The target is an SRPBCC domain-containing protein from Streptomyces microflavus.

Target sequence: MPTGLTRDAGWEIGASRTIHRSPQAVWEFITGPEGAALWLSAEGPLPKEKGAPYRTADGTRGEIRSYHPGDRVRLTHGTSTVQVTVTPGSSEGRAVLRFHQERLASAEEREERRTYWKGVLDRVEAELA

Starting binder sequence: MKVSRKEYFAIADKAQKIGESNQYPDGRIRAIINTKKAITIYNFYYEKETNSYYLLGKRVIPK

Backbone model:
């Protein structure tokens, strides 16, 4: 990133957690209706195609920017962008789940989103335990 | 520079506990470890086809 300039993508934050389920099981949860409601507050399951819109319970709107089944999805969320990825963990039956959010407006919002995503990871870990 | 899975996951576990981890649209993984002495930033590339990790760079910012 150029010295003295913010990134074009604004402030960003990422959080990760090893989940004790296969990558496929984690992916199916996070893109299904229960998972999407949990991490995105989405109304229904996550759409699976580029350009598909979604809404949240609080009225935030977004659309899918890219979708790679079992791997990653990138979507807009209001003025921000979120990416969710799943990669194999250290052994069979493990996966690393990551939430990355960019285009945040401030360092304060970045810290609030860090707390939010860590909370999401706690809940996903509990749901898939 | 290919790294062993053992080395990669040792770093990833630390980033989960005392840091941050992002994955970018192109598959690069940034792992940040924040200790009292330093912030260490690792950039990895995950090659899905071989389930392999490559270290692209490491930066240490002393405190």
């Amino acid at each position: 990133m150029p010295t003295g300039l913010t990134r074009d993508a604004g402030w960003e934050i990422g959080a990760s957690r090893t989940i004790h389920r296969s990558p496929q099981a984690v992916w199916e949860f996070i893109t299904g209706p229960e998972g999407a409601a949990l991490w995105l507050s989405a109304e229904g399951p996550l759409p699976k195609e580029k350009g598909a819109p979604y809404r949240t319970a609080d009225g935030t709107r977004g659309e899918i920017r890219s979708y790679h089944p079992g791997d990653r999805v990138r979507l807009t969320h209001g003025t921000s962008t979120v990416q969710v990825t799943v990669t194999p963990g250290s052994s069979e039956g493990r996966a690393v789940l990551r939430f990355h959010q960019e285009r945040l407006a401030s360092a304060e919002e970045r810290e609030e989103r860090r707390t939010y995503w860590k909370g999401v990871l706690d809940r996903v870990e509990a749901e898939l335990a | 520079m290919k790294v062993s899975r053992k080395e990669y996951f040792a770093i990833a576990d630390k980033a989960q506990k005392i840091g941050e981890s992002n994955q970018y649209p192109d598959g690069r993984i940034r792992a940040i470890i924040n200790t009292k002495k330093a912030i260490t930033i690792y950039n990895f590339y995950y090659e899905k086809e071989t389930n392999s990790y490559y270290l692209l760079g490491k930066r240490v910012i002393p405190k």

All structures and binding outcomes here are predictions from a modeled interface, not measurements.

## Trial 1: E20A and N22S

The starting binder is the first reference, a role that passes to any variant that scores above it. In its first strand, E20 forms salt bridges with target R110 and R114 and lies against I13, while N22 hydrogen-bonds to the target's G14 backbone and touches H100. What happens when both shrink, through E20A and N22S?

Result: The pair is predicted to impair binding severely, and no reliable complex emerges. Losing the salt bridges is a plausible cause, but the two effects cannot be separated.

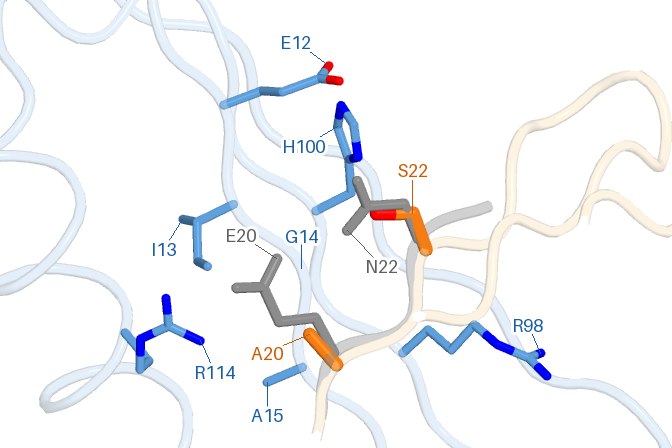
E20A and N22S overlaid on the reference pose, with old side chains gray, new ones orange and target residues, including G14, H100 and R114, blue. Here and below, any dashes link polar atoms that lie close in one sampled model; the description keeps to bonds found in a majority of the models.

## Trial 2: R5Q and R30Y

Binder R5, in the first helix, hydrogen-bonds to the backbone of target loop residues G89 and S90. Binder R30, in the second strand, pairs with target E12. How do R5Q and R30Y fare together?

Result: The variant scores far below the reference, with its placement uncertain. Each substitution removes a positive charge from a polar contact, and either could be responsible.

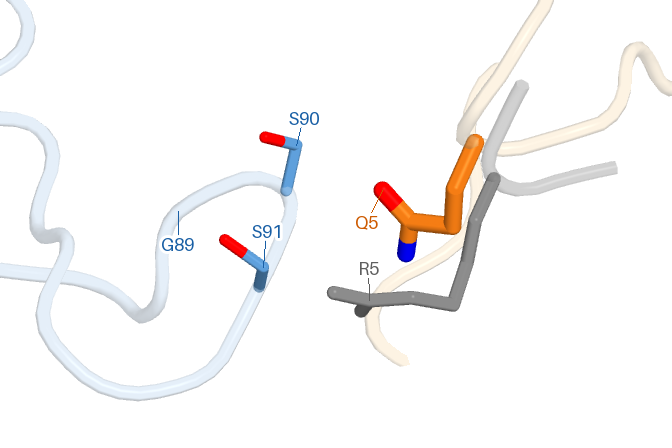
R5Q beside target G89, S90 and S91.

## Trial 3: S21T

Binder S21 pairs backbone to backbone with target G14 and A15 and also hydrogen-bonds to R98. What does the extra methyl group of S21T do?

Result: It is predicted to be very damaging, leaving no dependable pose. Threonine usually suits strands, but its branch may crowd this spot where the backbones meet.

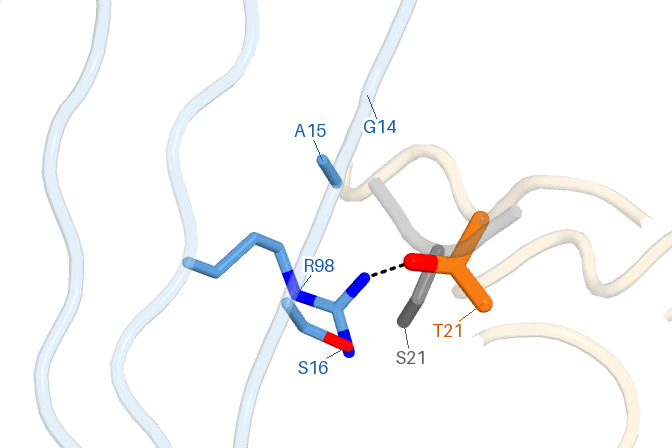
S21T with target G14, A15, S16 and R98.

## Trial 4: F9L

Binder F9, in the first helix, rests against target G89 and S90. How does another hydrophobic side chain, from F9L, compare?

Result: F9L is computed to be strongly unfavorable, and the binder finds no convincing position. A flat ring may cover this loop in a way that leucine cannot.

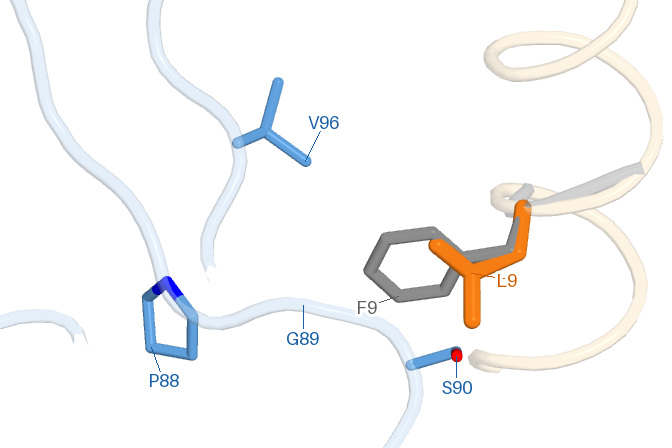
F9L overlaid on the reference pose near target G89 and S90.

## Trial 5: D13S

Binder D13, also in the first helix, only grazes target T18. What follows from D13S?

Result: The substitution is predicted to be very harmful, with no trustworthy complex. So faint a contact does not explain the loss.

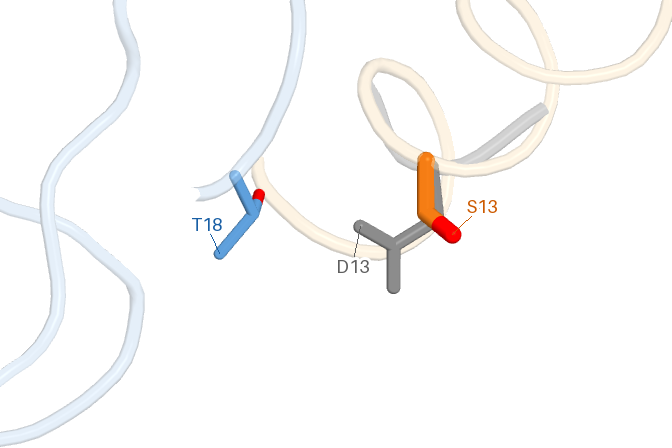
D13S overlaid on the reference pose near target T18.

## Trial 6: E20D

Binder E20 reaches the target's helical arginines, R110 and R114. What is the effect of E20D, which keeps the charge on a shorter side chain?

Result: E20D scores far below the reference and cannot be placed with confidence. Charge alone seems insufficient, perhaps because the carboxylate needs glutamate's extra carbon to reach its partners.

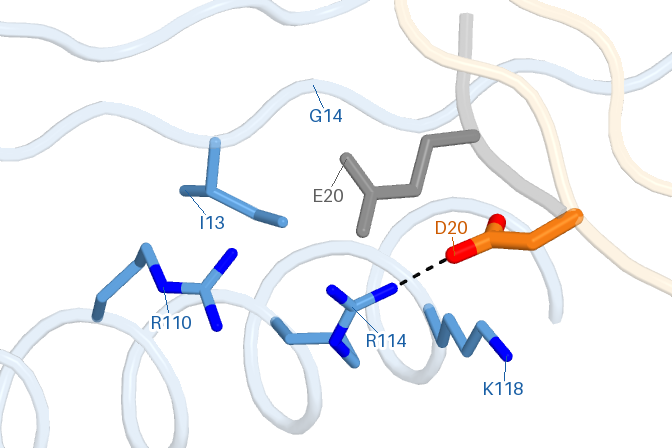
E20D with target I13, R110 and R114.

## Trial 7: A12V and S21D

Binder A12, in the first helix, has no consistent target contact. Binder S21 bonds to target R98 and the G14 and A15 backbone. What do A12V and S21D do together?

Result: The pair is predicted to improve binding and becomes the reference. D21 forms a salt bridge with target R98 and a hydrogen bond with S16, V12 brushes R98, and binder Q16 gains a bond to target S16. An acid beside an arginine is a natural match, but this trial cannot assign the credit.

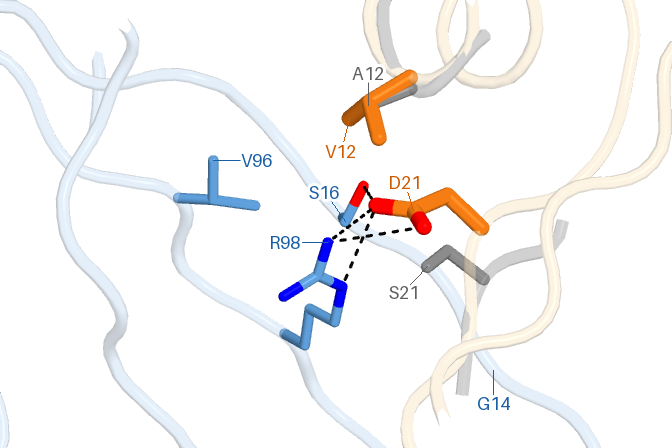
A12V and S21D with target S16, V96 and R98.

## Trial 8: D21P

Binder D21 now engages target S16 and R98 from the first strand. How does D21P fare?

Result: Proline is predicted to impair binding greatly, and no credible pose remains. It offers those residues no polar side chain, and its missing backbone NH probably disrupts strand pairing.

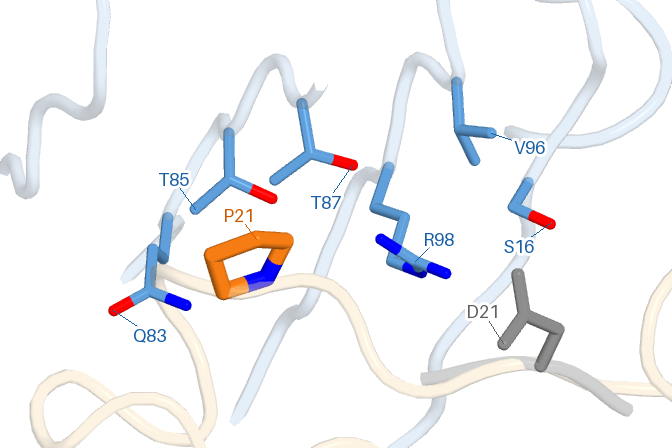
D21P overlaid on the reference pose near target S16 and R98.

## Trial 9: E20I and Y53F

Binder E20 bridges to target R110 and R114, while binder Y53, in the fourth strand, has only a glancing contact with target P88. What comes of making both more hydrophobic with E20I and Y53F?

Result: The combination is computed to be highly unfavorable, with the binding mode unresolved. Isoleucine cannot form salt bridges, which fits the earlier losses at position 20, though Y53F may contribute.

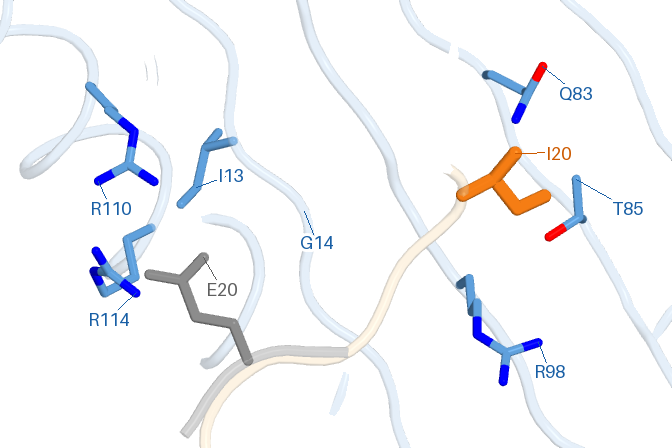
E20I overlaid on the reference pose near target I13, R110 and R114.

## Trial 10: D21E and P25M

Binder D21 contacts target S16 and R98. Binder P25, in the loop after the first strand, lies against target R74 and bonds to R72 through its backbone. How do D21E and P25M compare with the reference?

Result: Together they are predicted to be tolerated, with no clear gain, and are not kept. E21 reproduces the aspartate's contacts. M25 loses the R72 bond but packs against target R74 and Q83, which may compensate. Binder Y46 loses contact with target P88.

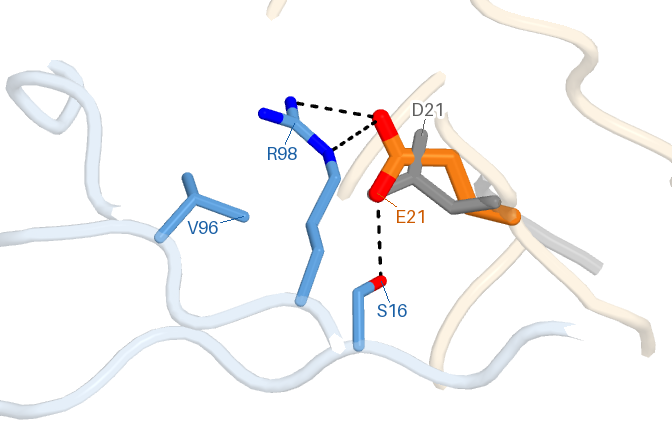
D21E with target S16, V96 and R98.

## Trial 11: F9K

The ring of binder F9 covers target G89 and S90. What happens with the flexible, charged side chain of F9K?

Result: The variant scores far below the reference and lacks a reliable pose. Lysine and leucine both fall short, which suggests that this loop favors a broad aromatic face.

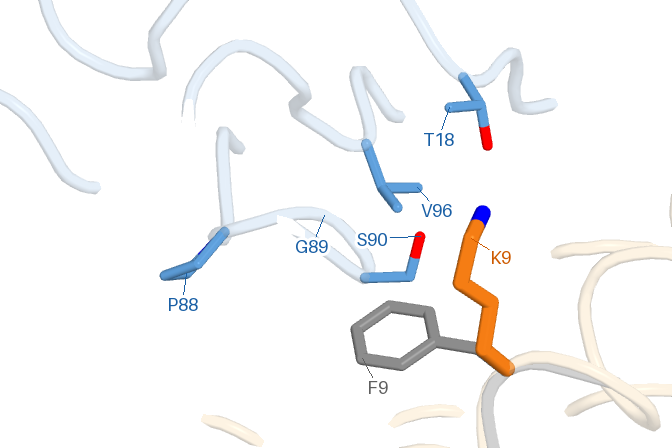
F9K overlaid on the reference pose near target G89 and S90.

## Trial 12: N22Q

In the current reference, binder N22 touches target G14 and H100 and hydrogen-bonds to the latter. What does lengthening it with N22Q do?

Result: N22Q is predicted to be harmless but no better, so N22 stays. Glutamine keeps the packing and bonds to target E12 instead of H100, apparently an even trade. Binder P25 gains contact with target Q83 as binder Y46 loses P88.

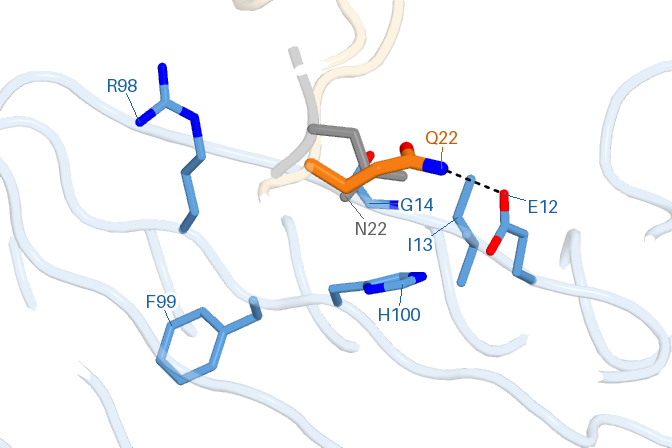
N22Q with target E12, G14 and H100.

## Trial 13: Y8F

Binder Y8, in the first helix, hydrogen-bonds to target R98. How does Y8F, which removes the hydroxyl, fare?

Result: It scores about level with the reference and is not adopted. F8 hardly reaches R98, and binder N22 loses its bond to target H100. The hydroxyl seems dispensable, perhaps because binder D21 also engages R98.

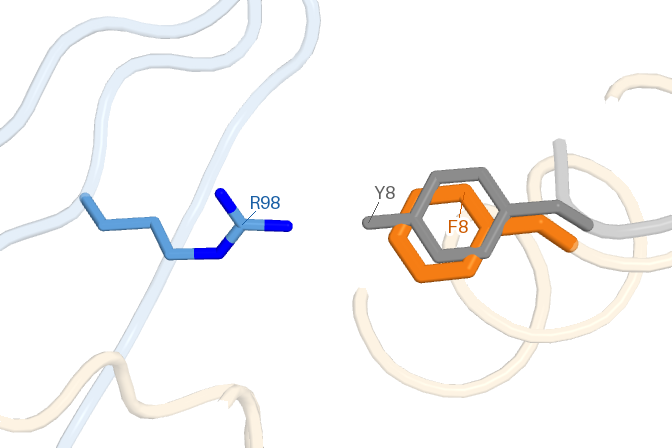
Y8F beside target R98.

## Trial 14: K48H

Binder K48 sits in a loop and forms a salt bridge with target D71. What is the effect of K48H?

Result: A large drop in binding is predicted. H48 touches and hydrogen-bonds to D71, but the salt bridge is gone, and binder N22 loses contact with target H100. A mostly neutral histidine is probably a poor replacement for a full positive charge.

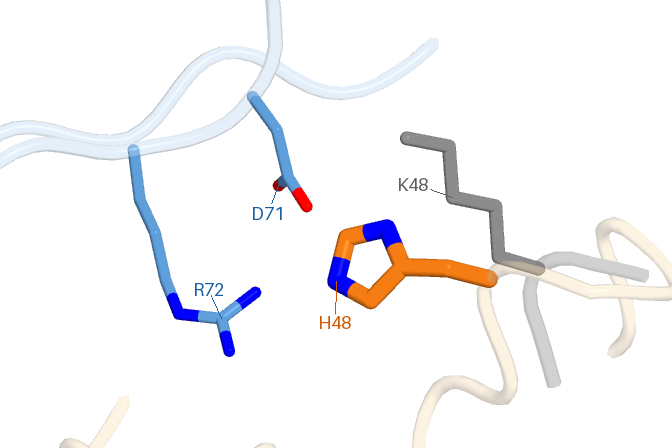
K48H with target D71 and R72.

## Trial 15: K48S

At the same pairing of binder K48 with target D71, what does the small polar side chain of K48S do?

Result: Serine is predicted to be very damaging too, and here the pose itself is uncertain. Both replacements suggest that D71 calls for a long, positively charged partner.

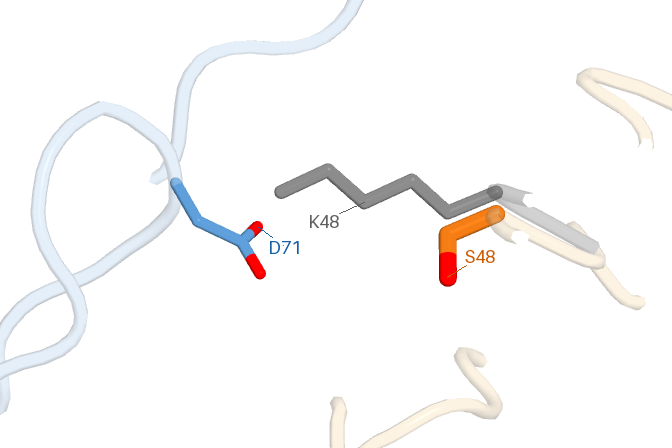
K48S overlaid on the reference pose near target D71.

## Trial 16: P25S

Binder P25 lays its ring against target R74 and bonds to R72 through its backbone. How does P25S fare?

Result: P25S is computed to be strongly unfavorable. The R72 bond survives, but the R74 packing disappears, as do binder D21's packing against target S16 and binder N22's bond to H100. Since the methionine variant keeps the R74 packing and holds level without the R72 bond, nonpolar bulk probably matters more here.

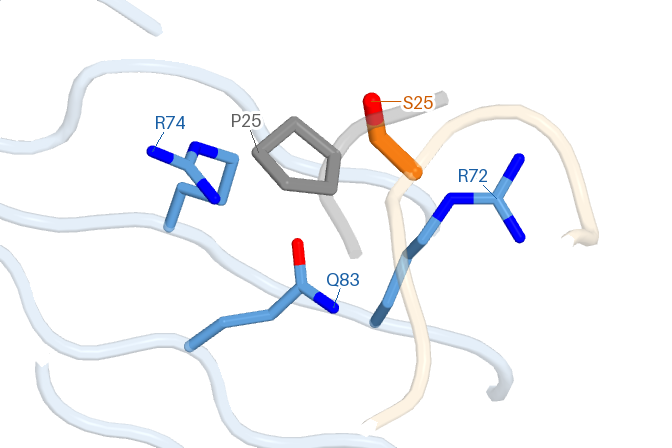
P25S with target R72, R74 and Q83, the earlier binder overlaid on the new pose.

## Trial 17: D21S

Binder D21 bonds to target S16 and forms a salt bridge with R98. What happens when D21S restores the original serine while V12 stays?

Result: The reversal is predicted to be tolerated, scoring about the same, and the reference keeps D21. S21 bonds to target R98 and pairs with the G14 and A15 backbone. Binder V12 now packs against target V96 and binder Q16 against T18, while the Q16 bond to S16 and the N22 bond to H100 vanish. This variant differs from the start only by A12V, so valine probably supplies much of the gain in trial 7, perhaps by filling space near V96 and R98.

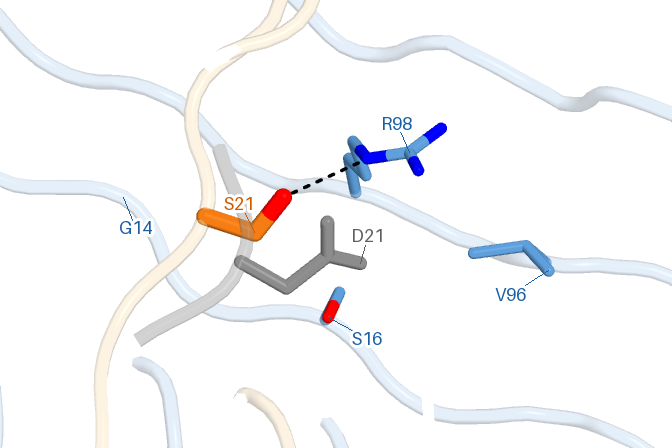
D21S with target G14, S16, V96 and R98.

## Trial 18: Q16R and Y24S

Binder Q16, in the first helix, hydrogen-bonds to target S16 and T18 and lies against R17. Binder Y24, in the first strand, bonds to target E12 and packs against E12 and H100. What do Q16R and Y24S do together?

Result: They score far below the reference, without a dependable complex. The new arginine may be repelled by target R17, and serine gives up the ring's packing. Either could account for the loss.

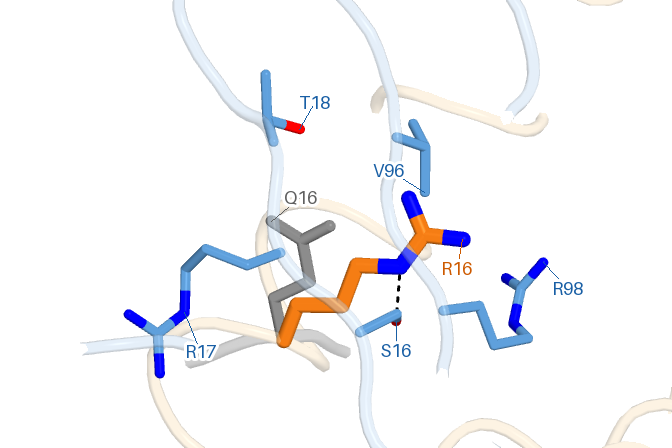
Q16R with target S16, R17 and T18.

## Trial 19: N22M

Binder N22 lies against target G14 and hydrogen-bonds to H100. What does exchanging its amide for a nonpolar chain through N22M do?

Result: N22M is predicted to be advantageous and becomes the reference. Methionine packs against target E12, G14 and H100. Nearby, the backbone of binder Q23 gains a bond to target H100, that of Y24 gains one to Q83, and P25 gains contact with Q83. Glutamine has similar length but brings no gain, so nonpolar packing likely helps the strand settle.

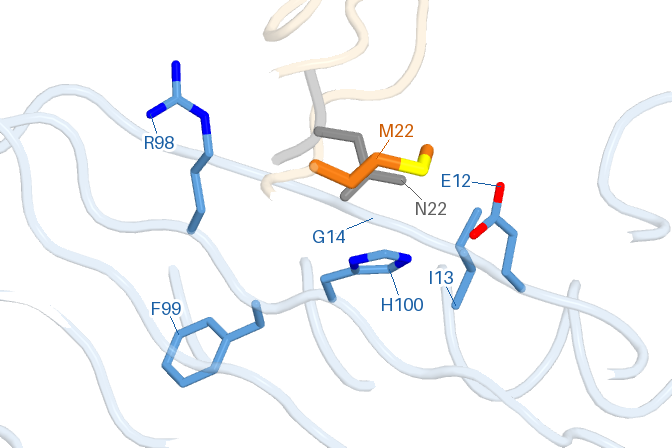
N22M with target E12, G14 and H100.

## What the target favors

The best design carries A12V, S21D and N22M. It scores far above the start, with a confidently modeled interface.

Final binder sequence: MKVSRKEYFAIVDKAQKIGEDMQYPDGRIRAIINTKKAITIYNFYYEKETNSYYLLGKRVIPK

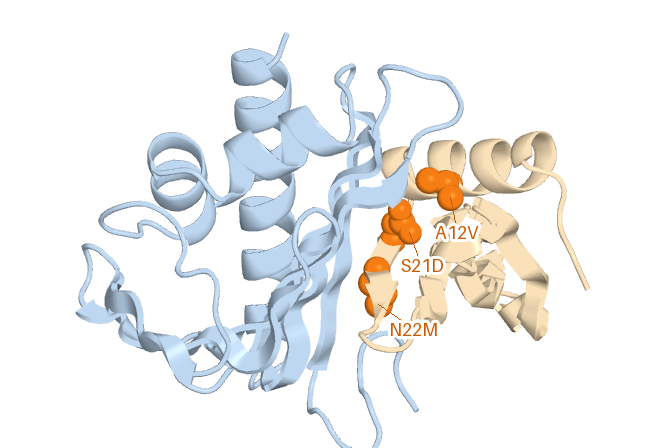
The final complex, with the target pale blue, the binder pale orange and side chains that differ from the start as orange spheres.

The predictions favor a binder strand that pairs with target G14 and A15 and presents the right side chains along its length. Binder position 20 favors glutamate, to reach target R110 and R114. Position 21, facing target R98, accepts aspartate or serine, and glutamate in the company of P25M. Position 22 does best with methionine over target E12, G14 and H100, and position 25 appears to need nonpolar bulk against target R74.

Around that strand, the predictions favor phenylalanine at binder position 9 on the target's G89 and S90 loop, valine at 12 near target V96 and R98, and lysine at 48 opposite target D71. Binder D13 is worth keeping for reasons its contacts do not reveal, whereas Y8 can spare its hydroxyl. Binder R5, Q16, Y24 and R30 all contact the target, but they are changed only in pairs, so their individual importance remains open.

The substitutions to avoid, by these predictions, shorten the acid at binder position 20, remove the charge at 48, take the ring from 9, put threonine or proline at 21, or put serine at 13 or 25.